# Reading a minibinder's interface with orotidine 5'-phosphate decarboxylase

One leucine stands out at this site on the target, orotidine 5'-phosphate decarboxylase from Rotaria sp. Silwood1. It lies in a strand that pairs with our 64-residue minibinder, and side chains from distant parts of the binder gather around it.

Target sequence: MDKIQQLKDISRKFNFLLLEDRKFADIGNTVTLQYTKGLFRIAEWADFVNVHVLPGVGIVQALEQTAQLINEPRGCLLIAQMSSKGALTDNEDYVKGVIRCTDKYSDFVIGFISQLHLTTSNKYLHCTPGVHLNNTGDQLRQQYVTPWQAIYGRDAGILIVGCAILDSINRVRTAEEYQKEGYQVYEELHKI

Starting binder: SLEELIAEIEAAAAELRPPVDEPGTGYEIDTSRRAPPAFIQKFSDDLGIAVIDLPPDGALPRRR

That leucine is the target's Leu17. Beyond it, the binder's helix runs past target Phe14 and Phe16, while its second strand pairs with target Gly157, Leu159 and Val161. All structures and binding effects here are computed predictions, not laboratory measurements. Each step makes replacements in the template, meaning the best design so far.

## Step 1: p.Leu16Ile/p.Pro36Leu

The binder is modified through p.Leu16Ile/p.Pro36Leu, and its predicted affinity falls sharply. In the template, helical Leu16 rests against target Val172 and Glu176, and loop residue Pro36 against target Tyr183 and Tyr186. The variant cannot be placed reliably on the target, so there are no new contacts to read. Beta-branching may strain the helix, or losing proline may loosen the loop, but the effects cannot be separated. Neither replacement is kept.

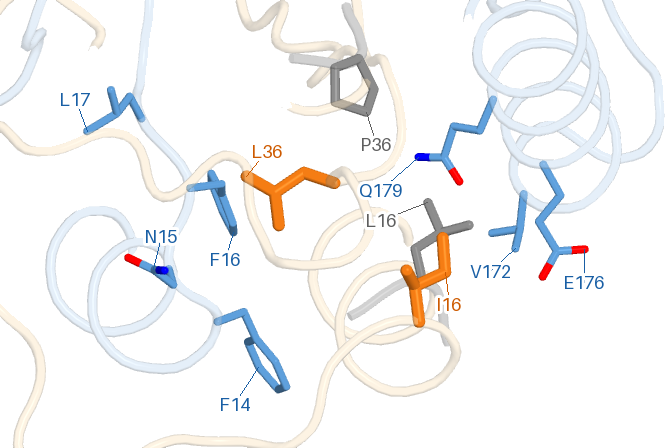
The p.Leu16Ile/p.Pro36Leu variant is laid onto the earlier pose, with old side chains gray, new ones orange and target residues, including Phe16, Val172 and Glu176, blue. Each close-up shows one of several predicted models, with close polar atoms joined by dashes; only those that persist from model to model count as bonds in the text.

## Step 2: p.Arg17Ile

In summary, p.Arg17Ile is a predicted setback. The binder's Arg17, just past the helix, hydrogen-bonds to the backbone of target Phe14 and Asn15. Isoleucine preserves the packing against target Phe14 and Phe16, but its side chain has no donor to make those bonds. Their loss is the likely cost, and arginine stays.

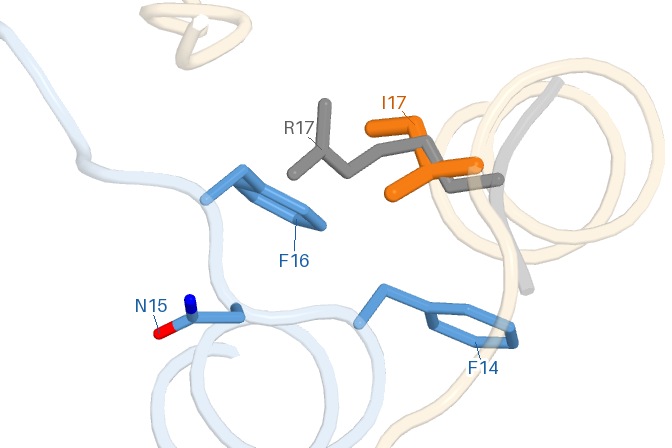
The p.Arg17Ile replacement is shown beside target Phe14, Asn15 and Phe16.

## Step 3: p.Thr25Pro/p.Tyr27Trp

The outcome of p.Thr25Pro/p.Tyr27Trp is a predicted gain in binding. Tyr27, in the binder's first strand, contacts target Leu17, Asp47 and Pro73 and hydrogen-bonds to Asp47. Tryptophan retains all this, reaches target Phe48, Arg74, Gly75 and Ile110, and adds a hydrogen bond to the Pro73 backbone. The binder's loop position 25 only grazes the target as either residue.

A larger ring filling the site is an attractive explanation, although proline could also help by stiffening the loop. Both replacements enter the template.

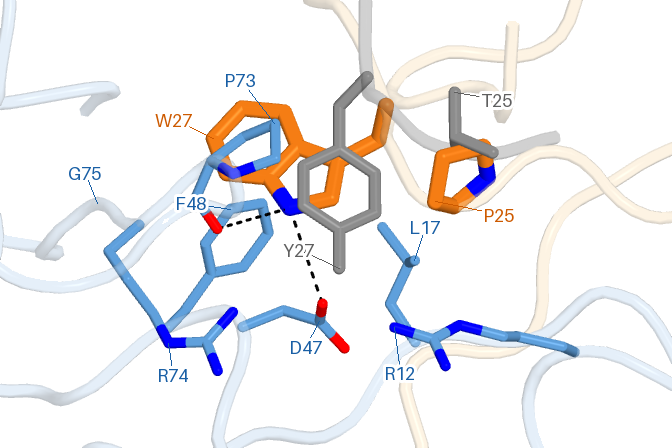
The p.Thr25Pro/p.Tyr27Trp pair appears with target residues including Arg12, Asp47, Phe48 and Pro73.

## Step 4: p.Pro61Ile

For p.Pro61Ile, the prediction is essentially no change in binding. Pro61, in the binder's fourth strand, only brushes target Leu125 in the current template, whereas isoleucine settles against both Leu17 and Leu125. An aliphatic side chain suits these leucines, but contacts slip elsewhere, including binder Phe39 against target Tyr183, which may offset the added packing. The template keeps proline.

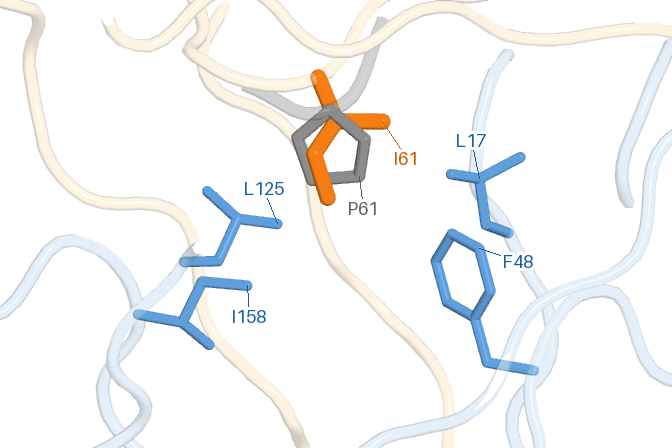
The p.Pro61Ile replacement is drawn among target Leu17, Phe48, Leu125 and Ile158.

## Step 5: p.Ile6Val/p.Leu54Asn

Carrying p.Ile6Val/p.Leu54Asn, the design is expected to bind more weakly than the template. The binder's helical Ile6 spans target Lys3, Gln6 and Leu7, while the shorter valine reaches only Gln6. In a binder loop, Leu54 lies against target Asn15, Phe16 and Leu17, where the polar asparagine finds no lasting contact. Both replacements remove nonpolar packing, so either could be responsible, and both are dropped.

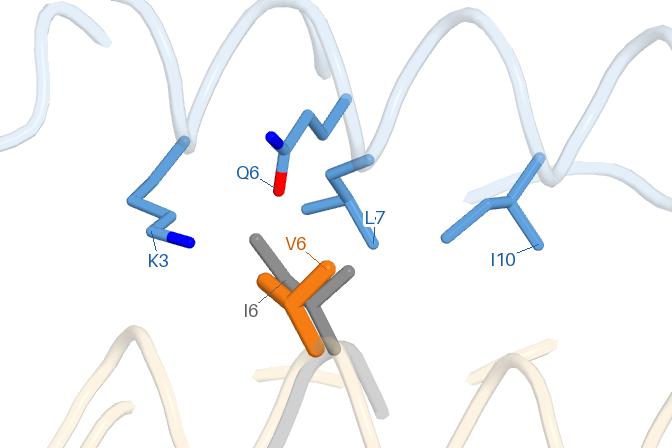
The p.Ile6Val replacement is shown with target Lys3, Gln6, Leu7 and Ile10.

## Step 6: p.Phe43Trp

Taken on its own, p.Phe43Trp appears to favor binding in the prediction. Either ring, on the binder's second strand, lies against target Ile165 and Arg171, and the backbone hydrogen bond to Arg171 persists. These unchanged partners do not explain the result, though the broader indole may cover the arginine better. Nearby, binder Pro37 and Phe39 pick up target Leu159 and Val161 respectively, while binder Gln41 lets go of target Ala175. Trp43 joins the template.

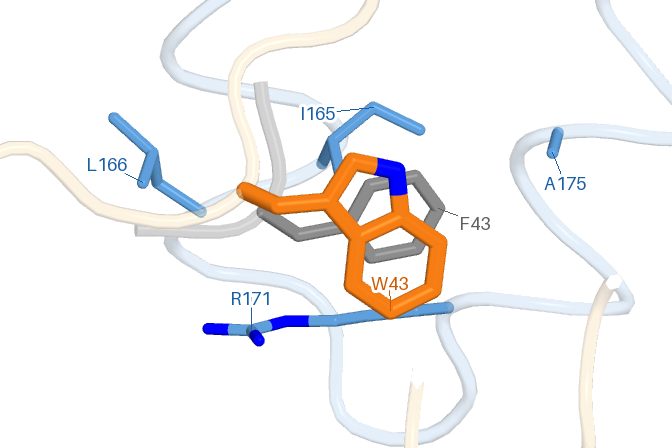
The p.Phe43Trp replacement appears beside target Ile165, Leu166, Arg171 and Ala175.

## Step 7: p.Ala14Gly/p.Ile52Met

With p.Ala14Gly/p.Ile52Met as the modification, the binder's computed affinity falls. Glycine removes the methyl group that the binder's helix presents to target Phe14, and it generally destabilizes helices. On the binder's third strand, Met52 keeps isoleucine's backbone pairing with target Leu17 and its packing against Leu17 and Phe48, and also reaches target Ile158. That reach may not compensate for the flexibility both replacements introduce. The template is unchanged.

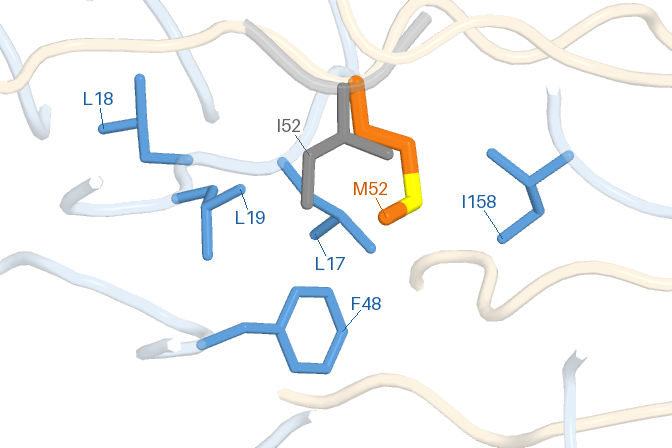
The p.Ile52Met replacement is drawn with target Leu17, Leu18, Leu19, Phe48 and Ile158.

## Step 8: p.Ala13Leu/p.Pro23Tyr/p.Ala38Phe

The verdict on p.Ala13Leu/p.Pro23Tyr/p.Ala38Phe is a large predicted setback. Each bulkier residue keeps its partners: the binder's helical Leu13 meets target Phe14 and Phe16, and its loop Tyr23 meets target Arg12. Phe38, in the second strand, still pairs with target Gly157 and Leu159 and now touches Ile158.

Elsewhere, binder Ile9, Pro37 and Trp43 lose target Phe16, Leu159 and Ile165 respectively, while other contacts form. Crowding is plausible, but the contacts alone do not account for so large an effect. None of the replacements is retained.

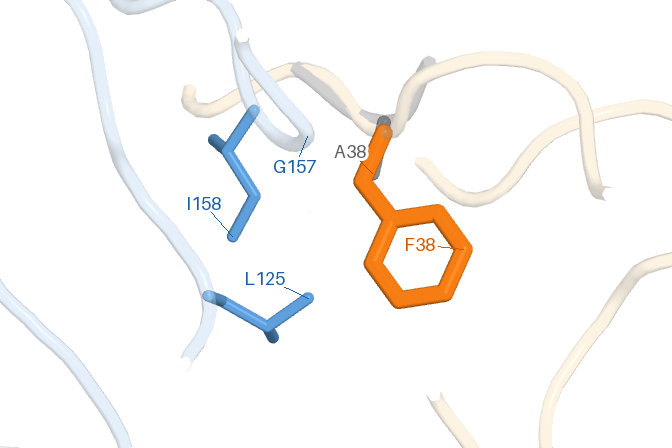
The p.Ala38Phe replacement is shown near target Leu125, Gly157 and Ile158.

## Step 9: p.Glu22Asp/p.Phe39Val/p.Pro61Ile

The outcome of p.Glu22Asp/p.Phe39Val/p.Pro61Ile is a gain in modelled binding. Neither acid at the binder's loop position 22 holds a stable target contact here. On its second strand, Val39 keeps target Val161 and Tyr178 but gives up phenylalanine's contacts with Leu159 and Gln179. Binder Ile61 engages target Leu17, Phe48 and Leu125, a hydrophobic patch that proline no longer reaches.

Isoleucine alone is predicted to be neutral in step 4, so any benefit from it seems to depend on its companions or on the newer template. All three replacements are carried forward.

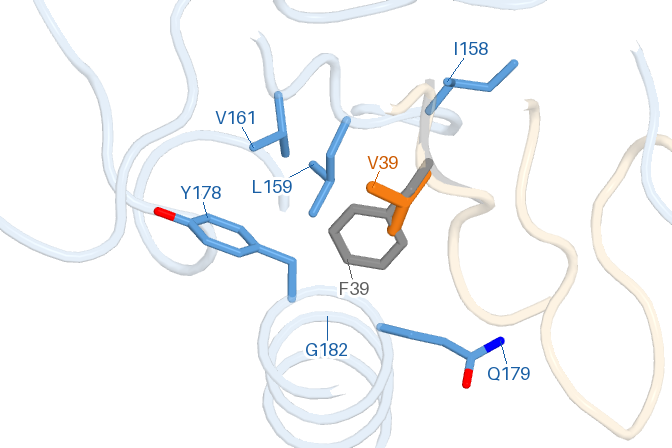
The p.Phe39Val replacement appears among target residues including Leu159, Val161, Tyr178 and Gln179.

## Step 10: p.Asp57Leu

From p.Asp57Leu comes a binder predicted to be worse. Asp57, in a binder loop, only skims target Tyr183, and leucine makes no persistent contact at all. Binder Pro55 also loses that tyrosine, and binder Ala35 loses its backbone hydrogen bond to target Tyr186. Aspartate may be supporting the loop's shape, an indirect role that a hydrophobic residue would fill poorly. It stays in the template.

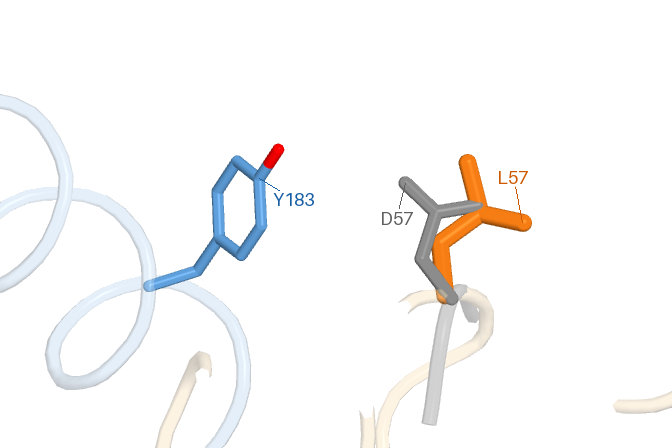
The p.Asp57Leu replacement is drawn beside target Tyr183.

## Step 11: p.Pro36Val

Carrying p.Pro36Val, the binder is predicted to be weaker than the template. Valine still lies against target Tyr183 and Tyr186, but the adjacent binder Pro37 loses target Leu159 and Gly182, and binder Thr31 loses a hydrogen bond to the backbone of target Asn122. Proline's ring probably shapes the loop for its neighbors, which would also fit the leucine variant in step 1. Pro36 remains.

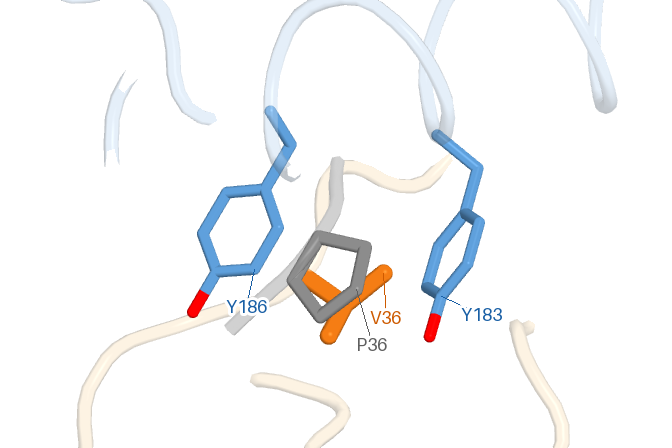
The p.Pro36Val replacement is shown with target Tyr183 and Tyr186.

## Step 12: p.Leu60Ala

By itself, p.Leu60Ala appears neutral for predicted binding. Leu60, in the loop before the binder's fourth strand, leans on target Leu125, which alanine scarcely reaches. Elsewhere, binder Glu10 gains a salt bridge to target Lys13, while binder Trp27 loses some packing. The leucine's contact seems dispensable, but removing it offers no clear advantage, and the template stands.

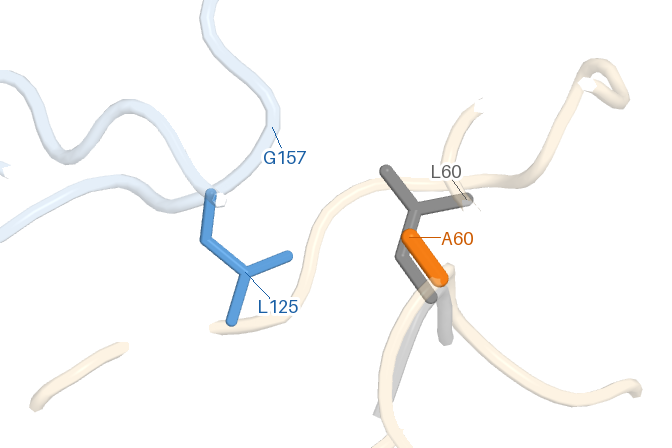
The p.Leu60Ala replacement appears near target Leu125 and Gly157.

## Step 13: p.Pro19Arg/p.Ala35Thr

When p.Pro19Arg/p.Ala35Thr modifies the binder, its predicted affinity drops. Both positions lie in binder loops. Arg19 keeps proline's contacts with target Lys13 and Phe14 but brings a positive charge close to that lysine. Thr35 lacks alanine's backbone hydrogen bond to target Tyr186 and hardly meets that residue. Charge repulsion, a looser loop or the missing bond could each contribute, and neither replacement is kept.

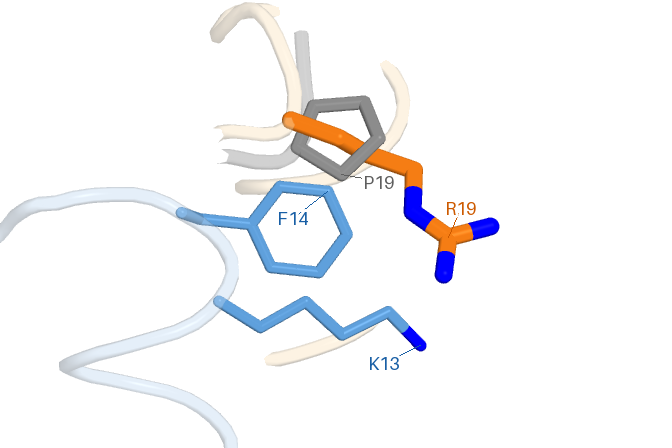
The p.Pro19Arg replacement is drawn beside target Lys13 and Phe14.

## Step 14: p.Ile52Arg/p.Ile61Leu

In short, p.Ile52Arg/p.Ile61Leu is a severe setback for computed binding. The binder's Ile52 pairs with the backbone of target Leu17 and nestles among Leu17, Leu19 and Phe48. Arginine abandons both roles and hydrogen-bonds to target Asn15 instead. Binder Leu61 retains target Leu17 and Leu125 but loses Phe48. Putting a charge into this hydrophobic strand junction is the likelier culprit, although it is not tested alone. Both isoleucines stay.

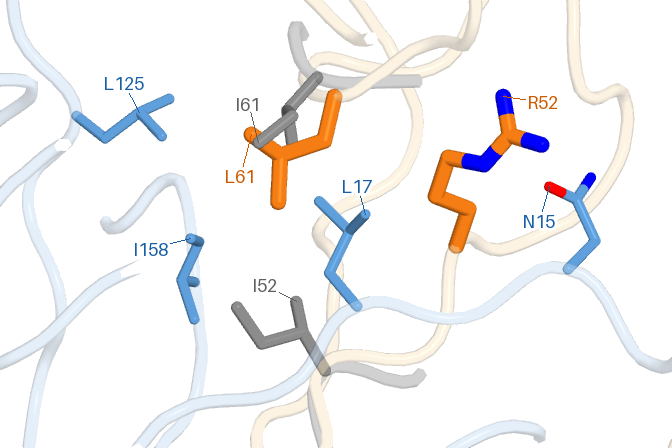
The p.Ile52Arg/p.Ile61Leu pair is shown with the old binder laid onto the new pose, alongside target Asn15, Leu17, Leu125 and Ile158.

## Step 15: p.Leu5Ala/p.Leu60His

The result of p.Leu5Ala/p.Leu60His is a predicted gain in binding. The binder's helical Leu5 only grazes target Arg171, and alanine has no regular partner. Binder His60 exchanges leucine's packing against target Leu125 for a light touch on Leu125 and Gly157.

These local contacts do not explain the gain. Shedding peripheral hydrophobic surface may help, as may a new backbone hydrogen bond between binder Thr31 and target Asn122. Both replacements enter the template.

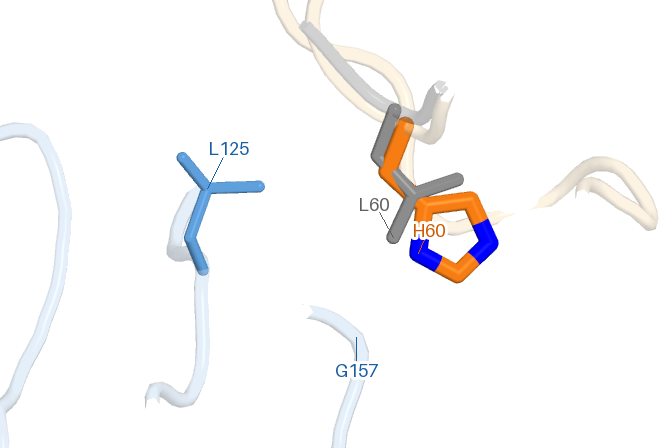
The p.Leu60His replacement appears with target Leu125 and Gly157.

## The final design and what the target wants

The design from step 15 is the best overall and is predicted to bind far better than the start. It carries p.Leu5Ala/p.Glu22Asp/p.Thr25Pro/p.Tyr27Trp/p.Phe39Val/p.Phe43Trp/p.Leu60His/p.Pro61Ile.

Final binder: SLEEAIAEIEAAAAELRPPVDDPGPGWEIDTSRRAPPAVIQKWSDDLGIAVIDLPPDGAHIRRR

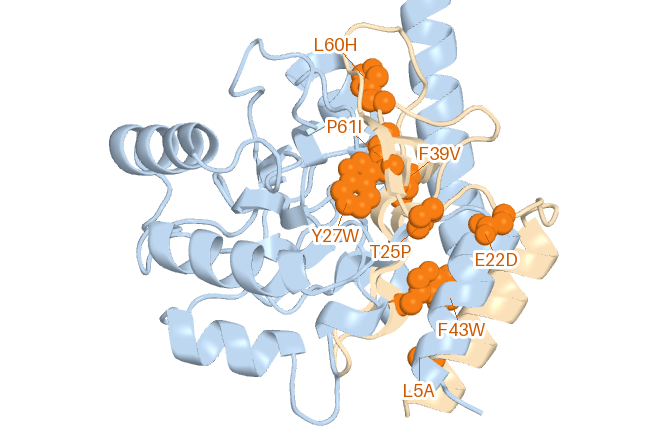
The whole final complex is shown with the target pale blue, the binder pale orange and side chains that differ from the start as orange spheres.

The predictions favor a binder that pairs its strands with the target's, along target Leu17 to Asp21 and Gly157 to Val161, and covers those junctions with hydrophobic side chains. Binder Ile40 lies against target Leu19, Ile158 and Ile160, while binder Ile52 and Ile61 share target Leu17 and Phe48. Tryptophan is favored at binder position 43, beside target Arg171, and is the only predicted gain isolated by a single replacement. Binder Trp27, near target Phe48 and Pro73, is supported only in combination, as are Val39 and the other retained replacements.

Around this core, the predictions favor keeping the binder's nonpolar Ile6, Leu16 and Leu54 and its small Ala13, Ala14 and Ala38, though that evidence also comes from combined replacements. The case is more direct for its hydrogen-bonding Arg17, rigid Pro36 and polar Asp57. The changes they suggest avoiding are a charge at binder position 52, a positive residue beside target Lys13, glycine in the helix, and extra bulk where a binder alanine already sits against the target.